# Fitting a minibinder to CheW

A lone tryptophan stands among the leucines, valines and prolines of this site, with arginines on the surrounding loops. The target is CheW, a purine-binding chemotaxis protein from Geoalkalibacter, and the binder is a 66-residue helical miniprotein. Every structure and binding effect here is computed, not measured.

Target sequence: MGQILIFGLAGELYGLEIRCVQEVVVASRLHPVPRAPAALLGAINFHGSVVPVLDLGAWLGFPGSARDPRVIVLADAQARLALAVDHIRRIVSPAADEIFSCADAEAAEYCIQAVFHWDGAVVNLLDVARLTASLESLAVG

Starting binder: SFEEFLKKYRKIVENDLSEEELERILEAFKKYMEKRLGGAKISPSSLFAFALLLPEEVFLEFVKEQ

Folding the sequences together gives this model.
């Protein structure tokens, strides 16, 4: 497992593999989309490209809290996204034997693929492919 | 291509929009967002993400505002 970006959601720690992150940018000009669902915060101008910003906490069903002024622009895929999170922490490099895979239904519901410990707390490693697929499964208008 | 976009979209989202209506709506949304974000361009992958996240009635409002 390579480098992991750690961030917070609803008082818990989450992680993203750095290979899934294109850039972390300050979203000083977040443009709302009229009448969009709560999880779609709006759009940013990312180097001349319009990218939607997903409130990850809202998408996963967490109550609202603080919002980091930065957003995590994901590497380009079939559905291009940036993620808004509660607070962005730091990058860490856990050893492979410190990472424990999760396969239960609850982990799948929250798009969690594995867990590891960092600084005395549990970090929930997101499955970005599952997160992206969840857009397709829940796109029921 | 729009045909490839439409094929993926129809596998996931069920609505009563014809191909022509959907194309017109997506173009209107695209123009609105590009203008609002200072001439930034919407890539096909970003447009697809928007299309998955926004309900049909929101798209219809963009057509009306044009």
């Amino acid at each position: 497992m390579g480098q992991i970006l750690i961030f917070g959601l609803a008082g818990e720690l989450y992680g993203l593999e750095i290979r899934c992150v294109q850039e972390v940018v300050v979203a000083s000009r977040l443009h709302p989309v009229p009448r969009a669902p709560a999880a779609l915060l709006g759009a940013i101008n990312f180097h001349g490209s319009v990218v939607p910003v997903l409130d990850l906490g809202a998408w996963l069903g967490f109550p609202g809290s603080a919002r980091d002024p930065r957003v995590i622009v994901l590497a380009d895929a079939q559905a291009r996204l940036a993620l808004a999170v509660d607070h962005i922490r730091r990058i860490v490099s856990p050893a492979a034997d410190e990472i424990f895979s999760c396969a239960d239904a609850e982990a799948a519901e929250y798009c969690i693929q594995a867990v590891f410990h960092w600084d005395g707390a549990v970090v929930n490693l997101l499955d970005v492919a599952r997160l992206t697929a969840s857009l397709e499964s829940l796109a029921v208008g | 291509s729009f045909e490839e976009f439409l094929k993926k979209y129809r596998k996931i989202v069920e609505n009563d929009l014809s191909e022509e209506e959907l194309e017109r709506i997506l173009e209107a949304f695209k123009k609105y967002m590009e203008k609002r974000l200072g001439g930034a361009k919407i890539s096909p992958s970003s447009l697809f993400a928007f299309a998955l996240l926004l309900p049909e009635e929101v798209f219809l409002e963009f057509v009306k505002e044009q």

Each step makes swaps in the reference, the best binder so far. Residues of the target are marked as target or CheW residues, and all others are the binder's.

## The central loop and third helix

Q: Do A40T and S45Y enhance affinity over the starting design?

A: No, predicted affinity is greatly diminished, with no reliable pose. Ala40 lies against target Asn45 and Gly48, while Ser45 hydrogen-bonds to target Asp76. Larger side chains may crowd either spot.

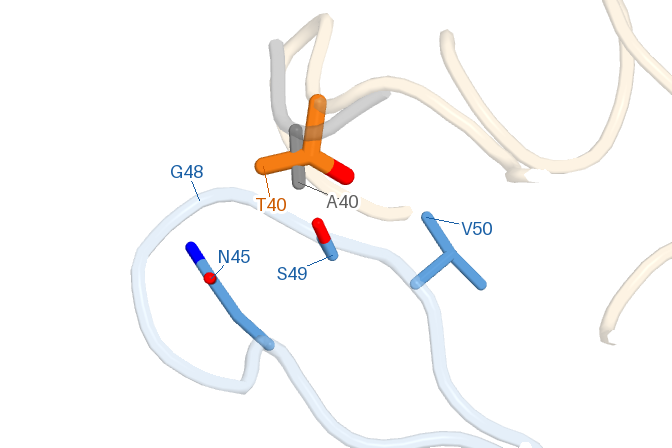
A40T by target Asn45, Gly48 and Val50, with the old side chain gray, the new one orange and target residues blue. The close-ups each come from a single predicted structure, whose polar contacts are dashed; the text goes by what most predictions agree on, which may be fewer bonds.

Q: I need a binder at least as good as the reference. Do R36P and F50G clear that bar?

A: No, the prediction falls far short. Phe50 covers target Leu40, Ala43, Val50 and Pro52. Glycine would leave that hydrophobic patch bare, and proline could distort the second helix.

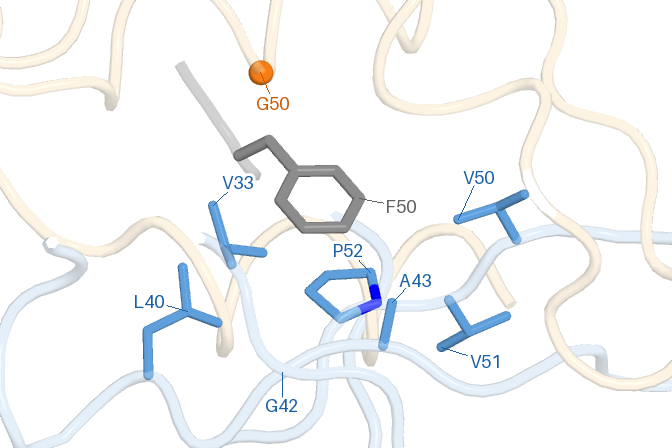
F50G, overlaid on the earlier pose, by target Leu40, Ala43, Val50 and Pro52.

Q: Do I42L, S46A and L54I give CheW a stronger partner?

A: Yes, a stronger one is predicted, and it becomes the reference. Leu42 keeps the contact with target Val50. Ala46 trades a hydrogen bond to that valine's backbone for packing against target Arg80. Ile54 retains target Leu40 but releases Val33 and Ala36. Nearby, Leu53 gains target Leu54, while Ser45 loses its backbone bond to target Arg80. A subtly better fit is plausible, but no single swap can take the credit.

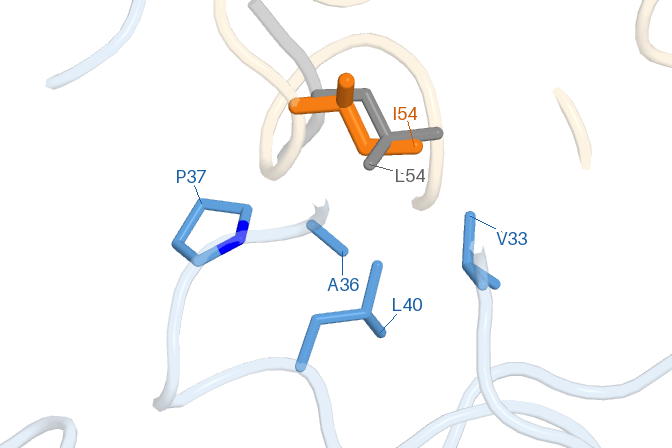
L54I by target Val33, Ala36 and Leu40.

Q: What do A46S, I54M and E65K do to complex formation?

A: It is predicted to be disfavoured. Ser46 restores the hydrogen bond and Met54 reaches target Val33, but Glu65's salt bridge to target Arg35 disappears. Lysine may be unwelcome near that positive charge.

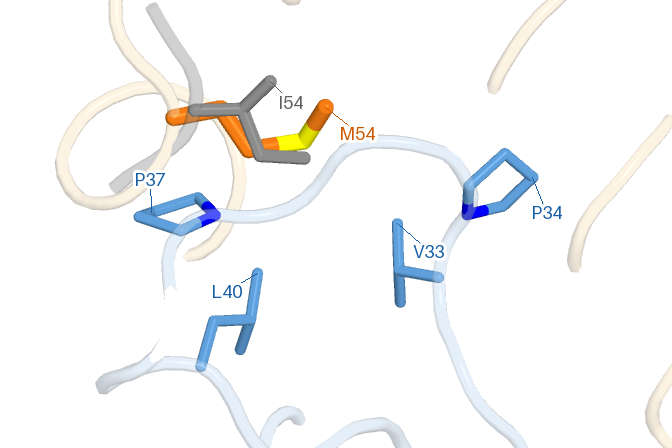
I54M by target Val33 and Leu40.

Q: In which direction do K41F and A46W push binding?

A: Sharply downward, in the prediction. Lys41 bonds to target Gly48 and Val50 through its backbone, which phenylalanine could also do. The likelier trouble is tryptophan's bulk where Ala46 meets target Arg80.

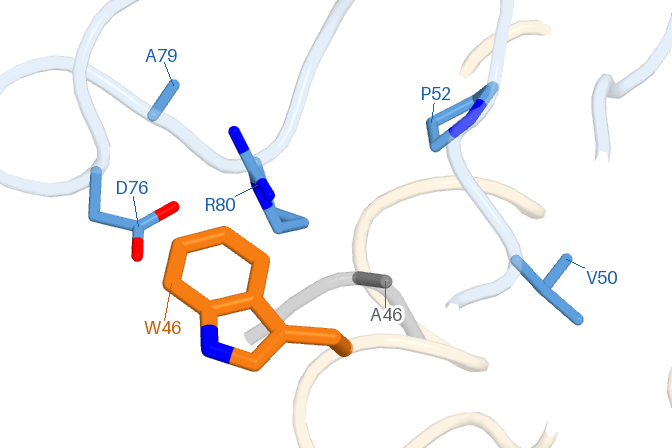
A46W, overlaid on the earlier pose, by target Val50, Pro52 and Arg80.

## The hydrophobic face and its rim

Q: Do I12M, F48Y, L53N and E61R enhance affinity?

A: No, computed affinity is much diminished. Leu53 rests on target Leu40, Leu54 and Trp59, a poor setting for polar asparagine. Arg61 also replaces a salt bridge to target Arg35 with a like charge.

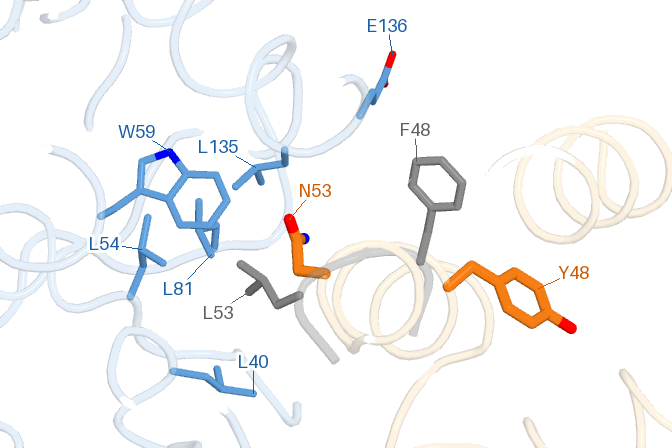
L53N and F48Y, overlaid on the earlier pose, by target Leu40, Trp59 and Glu136.

Q: Does the variant with L37F, F50L, I54H and E61S at least match the reference?

A: No, it is predicted to fall far short. Leu37 nestles among target His31, Ala43, Ile44, Asn45 and Val50, where a ring may not fit. Phe50 shrinks and Ile54 turns polar too, so the cause is unclear.

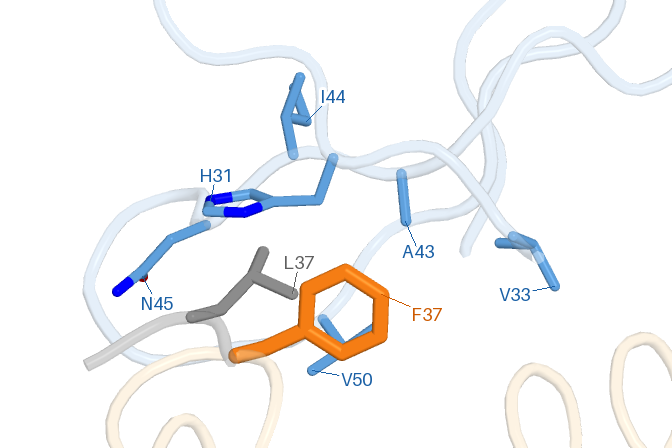
L37F by target His31, Ala43, Ile44, Asn45 and Val50.

Q: Could you check whether I12V, F29L, K41E and E61D make a stronger partner?

A: They make a far weaker one in the model. Shorter side chains might loosen Ile12's contact with target Glu136, Ala139 and Val140, or Glu61's with target Arg35, but the contacts do not explain so large a drop.

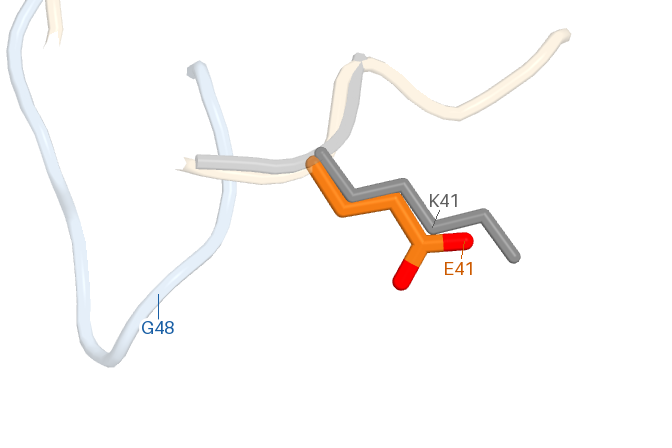
K41E by target Gly48.

Q: How do P55V, V58I, E61R and E65Y affect complex formation?

A: It is predicted to be strongly disfavoured. Pro55 meets target Pro37, and the other positions meet target Arg35. Replacing both glutamates, one with arginine, may turn attraction into repulsion.

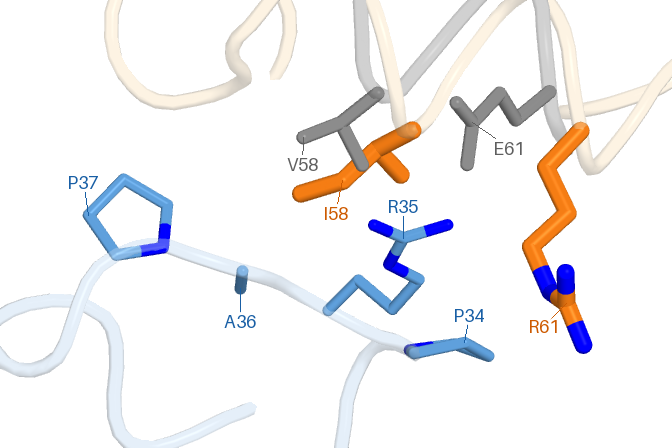
V58I and E61R by target Arg35 and Pro37.

Q: Which way do V13I, Y32F, L42I and A46M move binding?

A: Far downward, as modelled. Most are conservative swaps, and Ile42 simply restores the starting residue. Methionine is the main suspect, since position 46 appears short of room beside target Arg80.

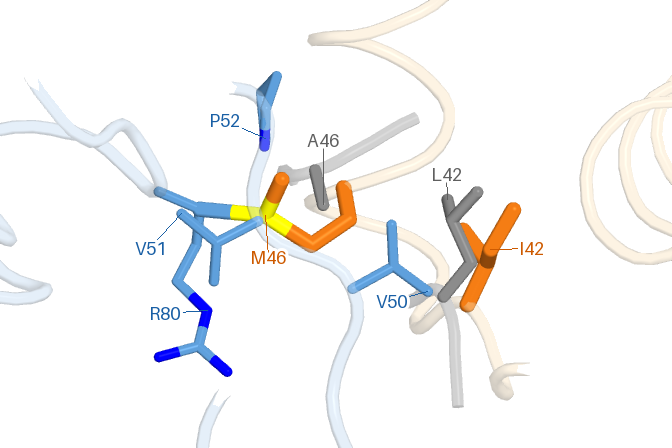
A46M and L42I by target Val50, Pro52 and Arg80.

## Around target Asn45 and Val50

Q: Do Y32W, A40L, K41W and E65W enhance affinity?

A: No, predicted affinity drops steeply, and the pose becomes uncertain. Every swap adds bulk. Ala40 sits against target Asn45, Gly48 and Ser49, so leucine could pry apart the backbone pairing next door at position 41.

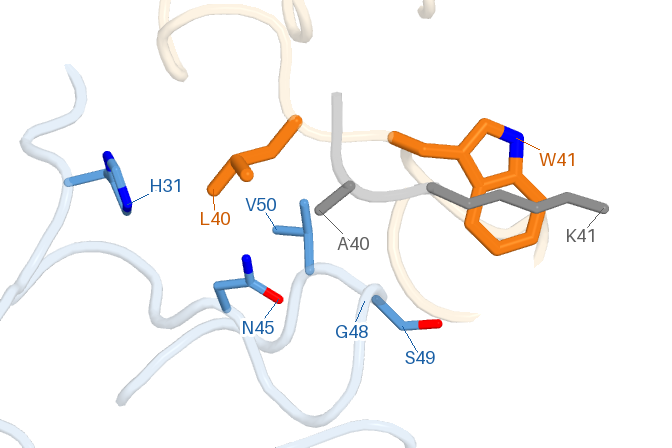
A40L and K41W by target Asn45, Gly48, Ser49 and Val50.

Q: Do L37Q and A49S keep the binder at least level with the reference?

A: No, it is expected to fall far short. Glutamine brings an amide into Leu37's largely nonpolar niche, where shedding water is probably costly. Ala49, which only grazes target Pro52 and Arg80, also turns polar and may contribute.

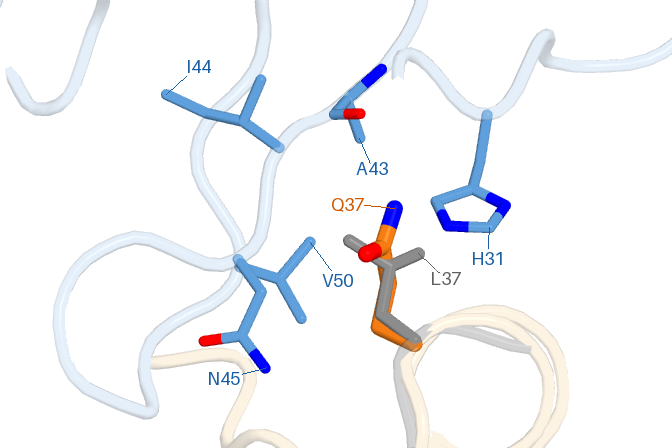
L37Q by target His31, Ala43, Ile44 and Val50.

Q: Do A46S and F48K give CheW a stronger partner?

A: No, the model finds an equivalent one, and the reference stays. Ser46 again hydrogen-bonds to the backbone of target Val50. Position 48 merely brushes target Glu136 before and Gln78 after. Serine seems small enough, which shifts suspicion for the earlier A46S variant toward I54M or E65K.

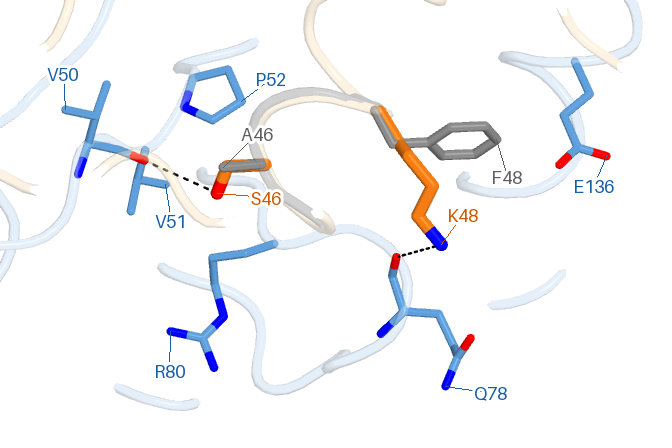
A46S and F48K by target Val50, Gln78, Arg80 and Glu136.

Q: What do L37W, L42K, S45N and F62Y mean for complex formation?

A: It is predicted to be heavily disfavoured. Tryptophan may overfill Leu37's niche, and lysine puts a charge where Leu42 leans on target Val50. With no dependable pose, both explanations remain inferences.

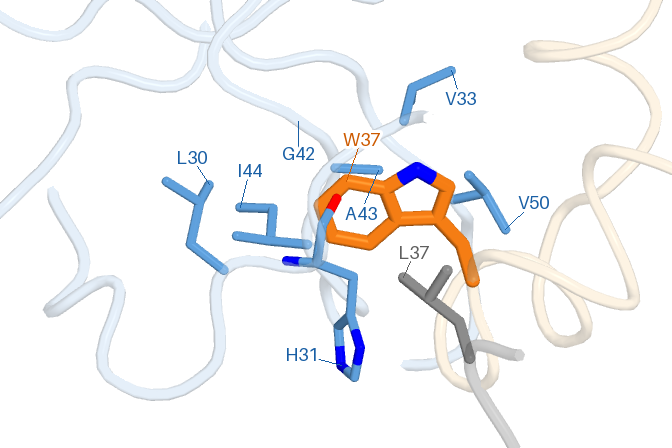
L37W, overlaid on the earlier pose, by target His31, Ala43 and Val50.

## The flanking arginines and target Pro52

Q: Where do E61H and E65Q push binding?

A: Nowhere; predicted binding stays about put, and the swaps are not kept. Both salt bridges to target Arg35 vanish, leaving only a glancing touch from His61. These bridges look dispensable, though a positive replacement may still do harm.

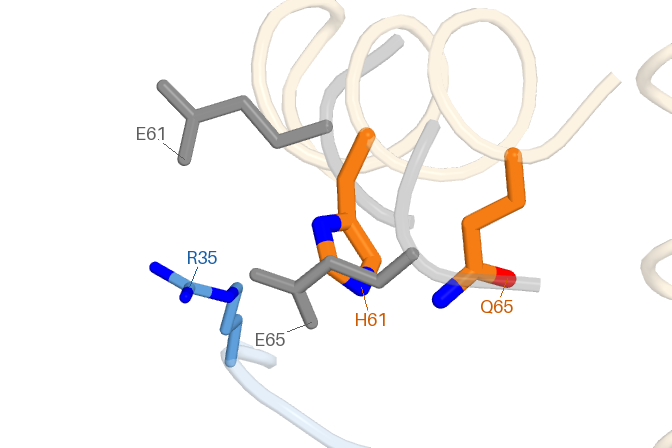
E61H and E65Q by target Arg35.

Q: Do P44F and A49V enhance affinity?

A: Yes, predicted affinity is enhanced, and this is the new reference. Val49 sits against target Pro52, which alanine only skimmed, so it probably fills a small hydrophobic gap. Position 44 has no lasting contact either way, though replacing proline could affect the helix.

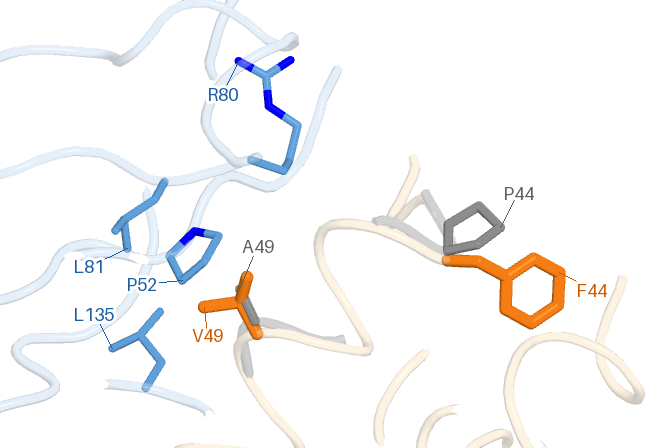
A49V and P44F by target Pro52, Arg80 and Leu81.

Q: Does the variant with F48K, E65L and Q66N clear the bar set by this reference?

A: Yes, it roughly matches it in the prediction, without replacing it. Lys48 forms a salt bridge with target Glu136 and Leu53 reaches target Leu135, but Ile12 loses that same glutamate. These changes may cancel, while positions 65 and 66 make no persistent contact.

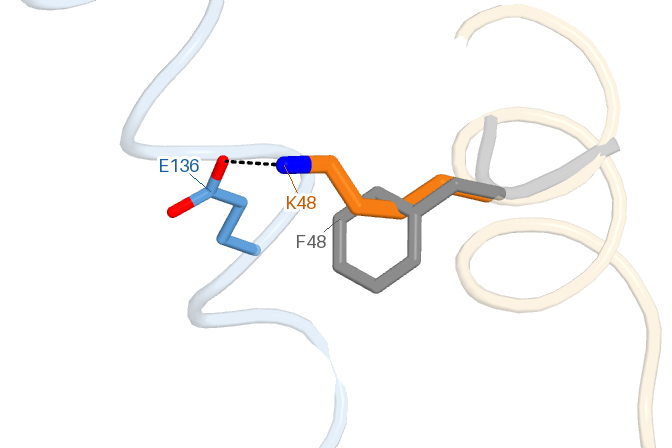
F48K by target Glu136.

Q: Would V13Y, R36N, V49Q and I54P make a stronger partner?

A: No, a much weaker one is predicted. Glutamine puts a longer, polar group where Val49 meets target Pro52. Proline could reshape the loop that holds Ile54 on target Leu40.

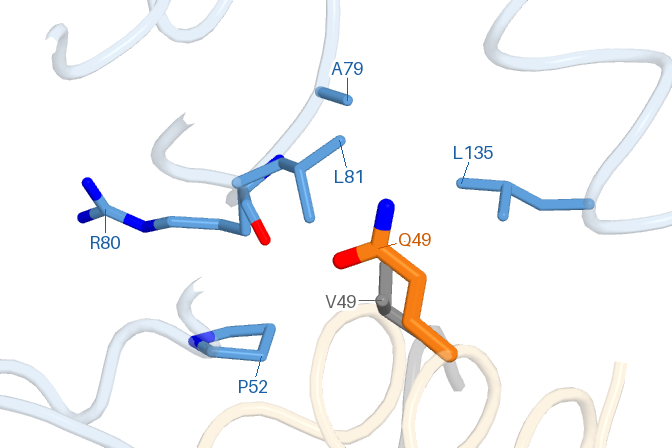
V49Q by target Pro52, Arg80 and Leu81.

Q: What is the effect of I25N, R36Q, S43D and E65L on complex formation?

A: It is predicted to be favoured, and the swaps are kept. Arg36 hardly reached target His31, whereas Gln36 hydrogen-bonds to it and lies against it, joined by Tyr32. Asp43 turns serine's faint contact with target Arg80 into a salt bridge. Asn25 and Leu65 have no stable contact with CheW, so the new polar pairings are the likely, though unseparated, causes.

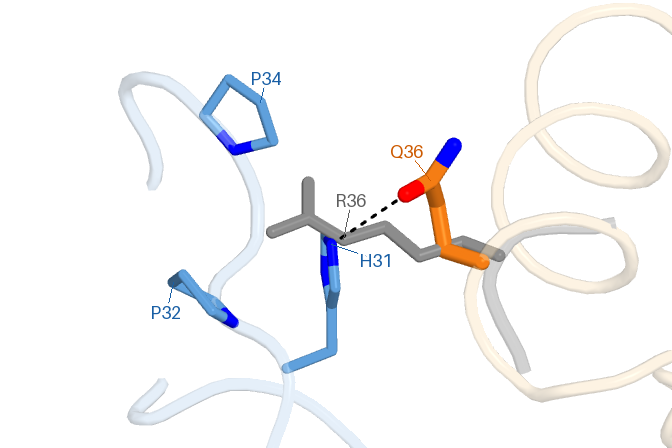
R36Q by target His31, Pro32 and Pro34.

## What CheW wants from a binder

The best design carries I42L, S46A, L54I, P44F, A49V, I25N, R36Q, S43D and E65L. It has a confidently modelled interface and is predicted to bind far better than the start.

Final binder: SFEEFLKKYRKIVENDLSEEELERNLEAFKKYMEKQLGGAKLDFSALFVFALLIPEEVFLEFVKLQ

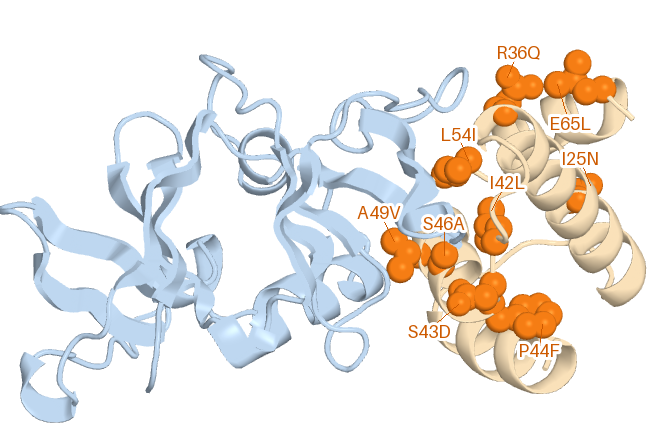
The final complex, with target pale blue, binder pale orange and changed side chains as orange spheres.

The predictions favor a closely fitted hydrophobic centre. Leu37 occupies the niche by target Ala43, Phe50 spans target Leu40 to Pro52, and Leu53 meets target Trp59. Leu42, Val49 and Ile54 add aliphatic packing around them. Small residues appear to suit positions 40 and 46, beside Lys41's backbone pairing with target Gly48 and Val50.

At the rim, the predictions favor a design with a hydrogen-bonding amide at 36 for target His31 and an acid at 43 for target Arg80. Positions 48, 61 and 65 look more forgiving. Since swaps always come in groups, each preference is an inference, but the results argue against bulk at 37, 40 or 46, polar groups in the hydrophobic centre, a smaller side chain at 50, and positive charge facing target Arg35.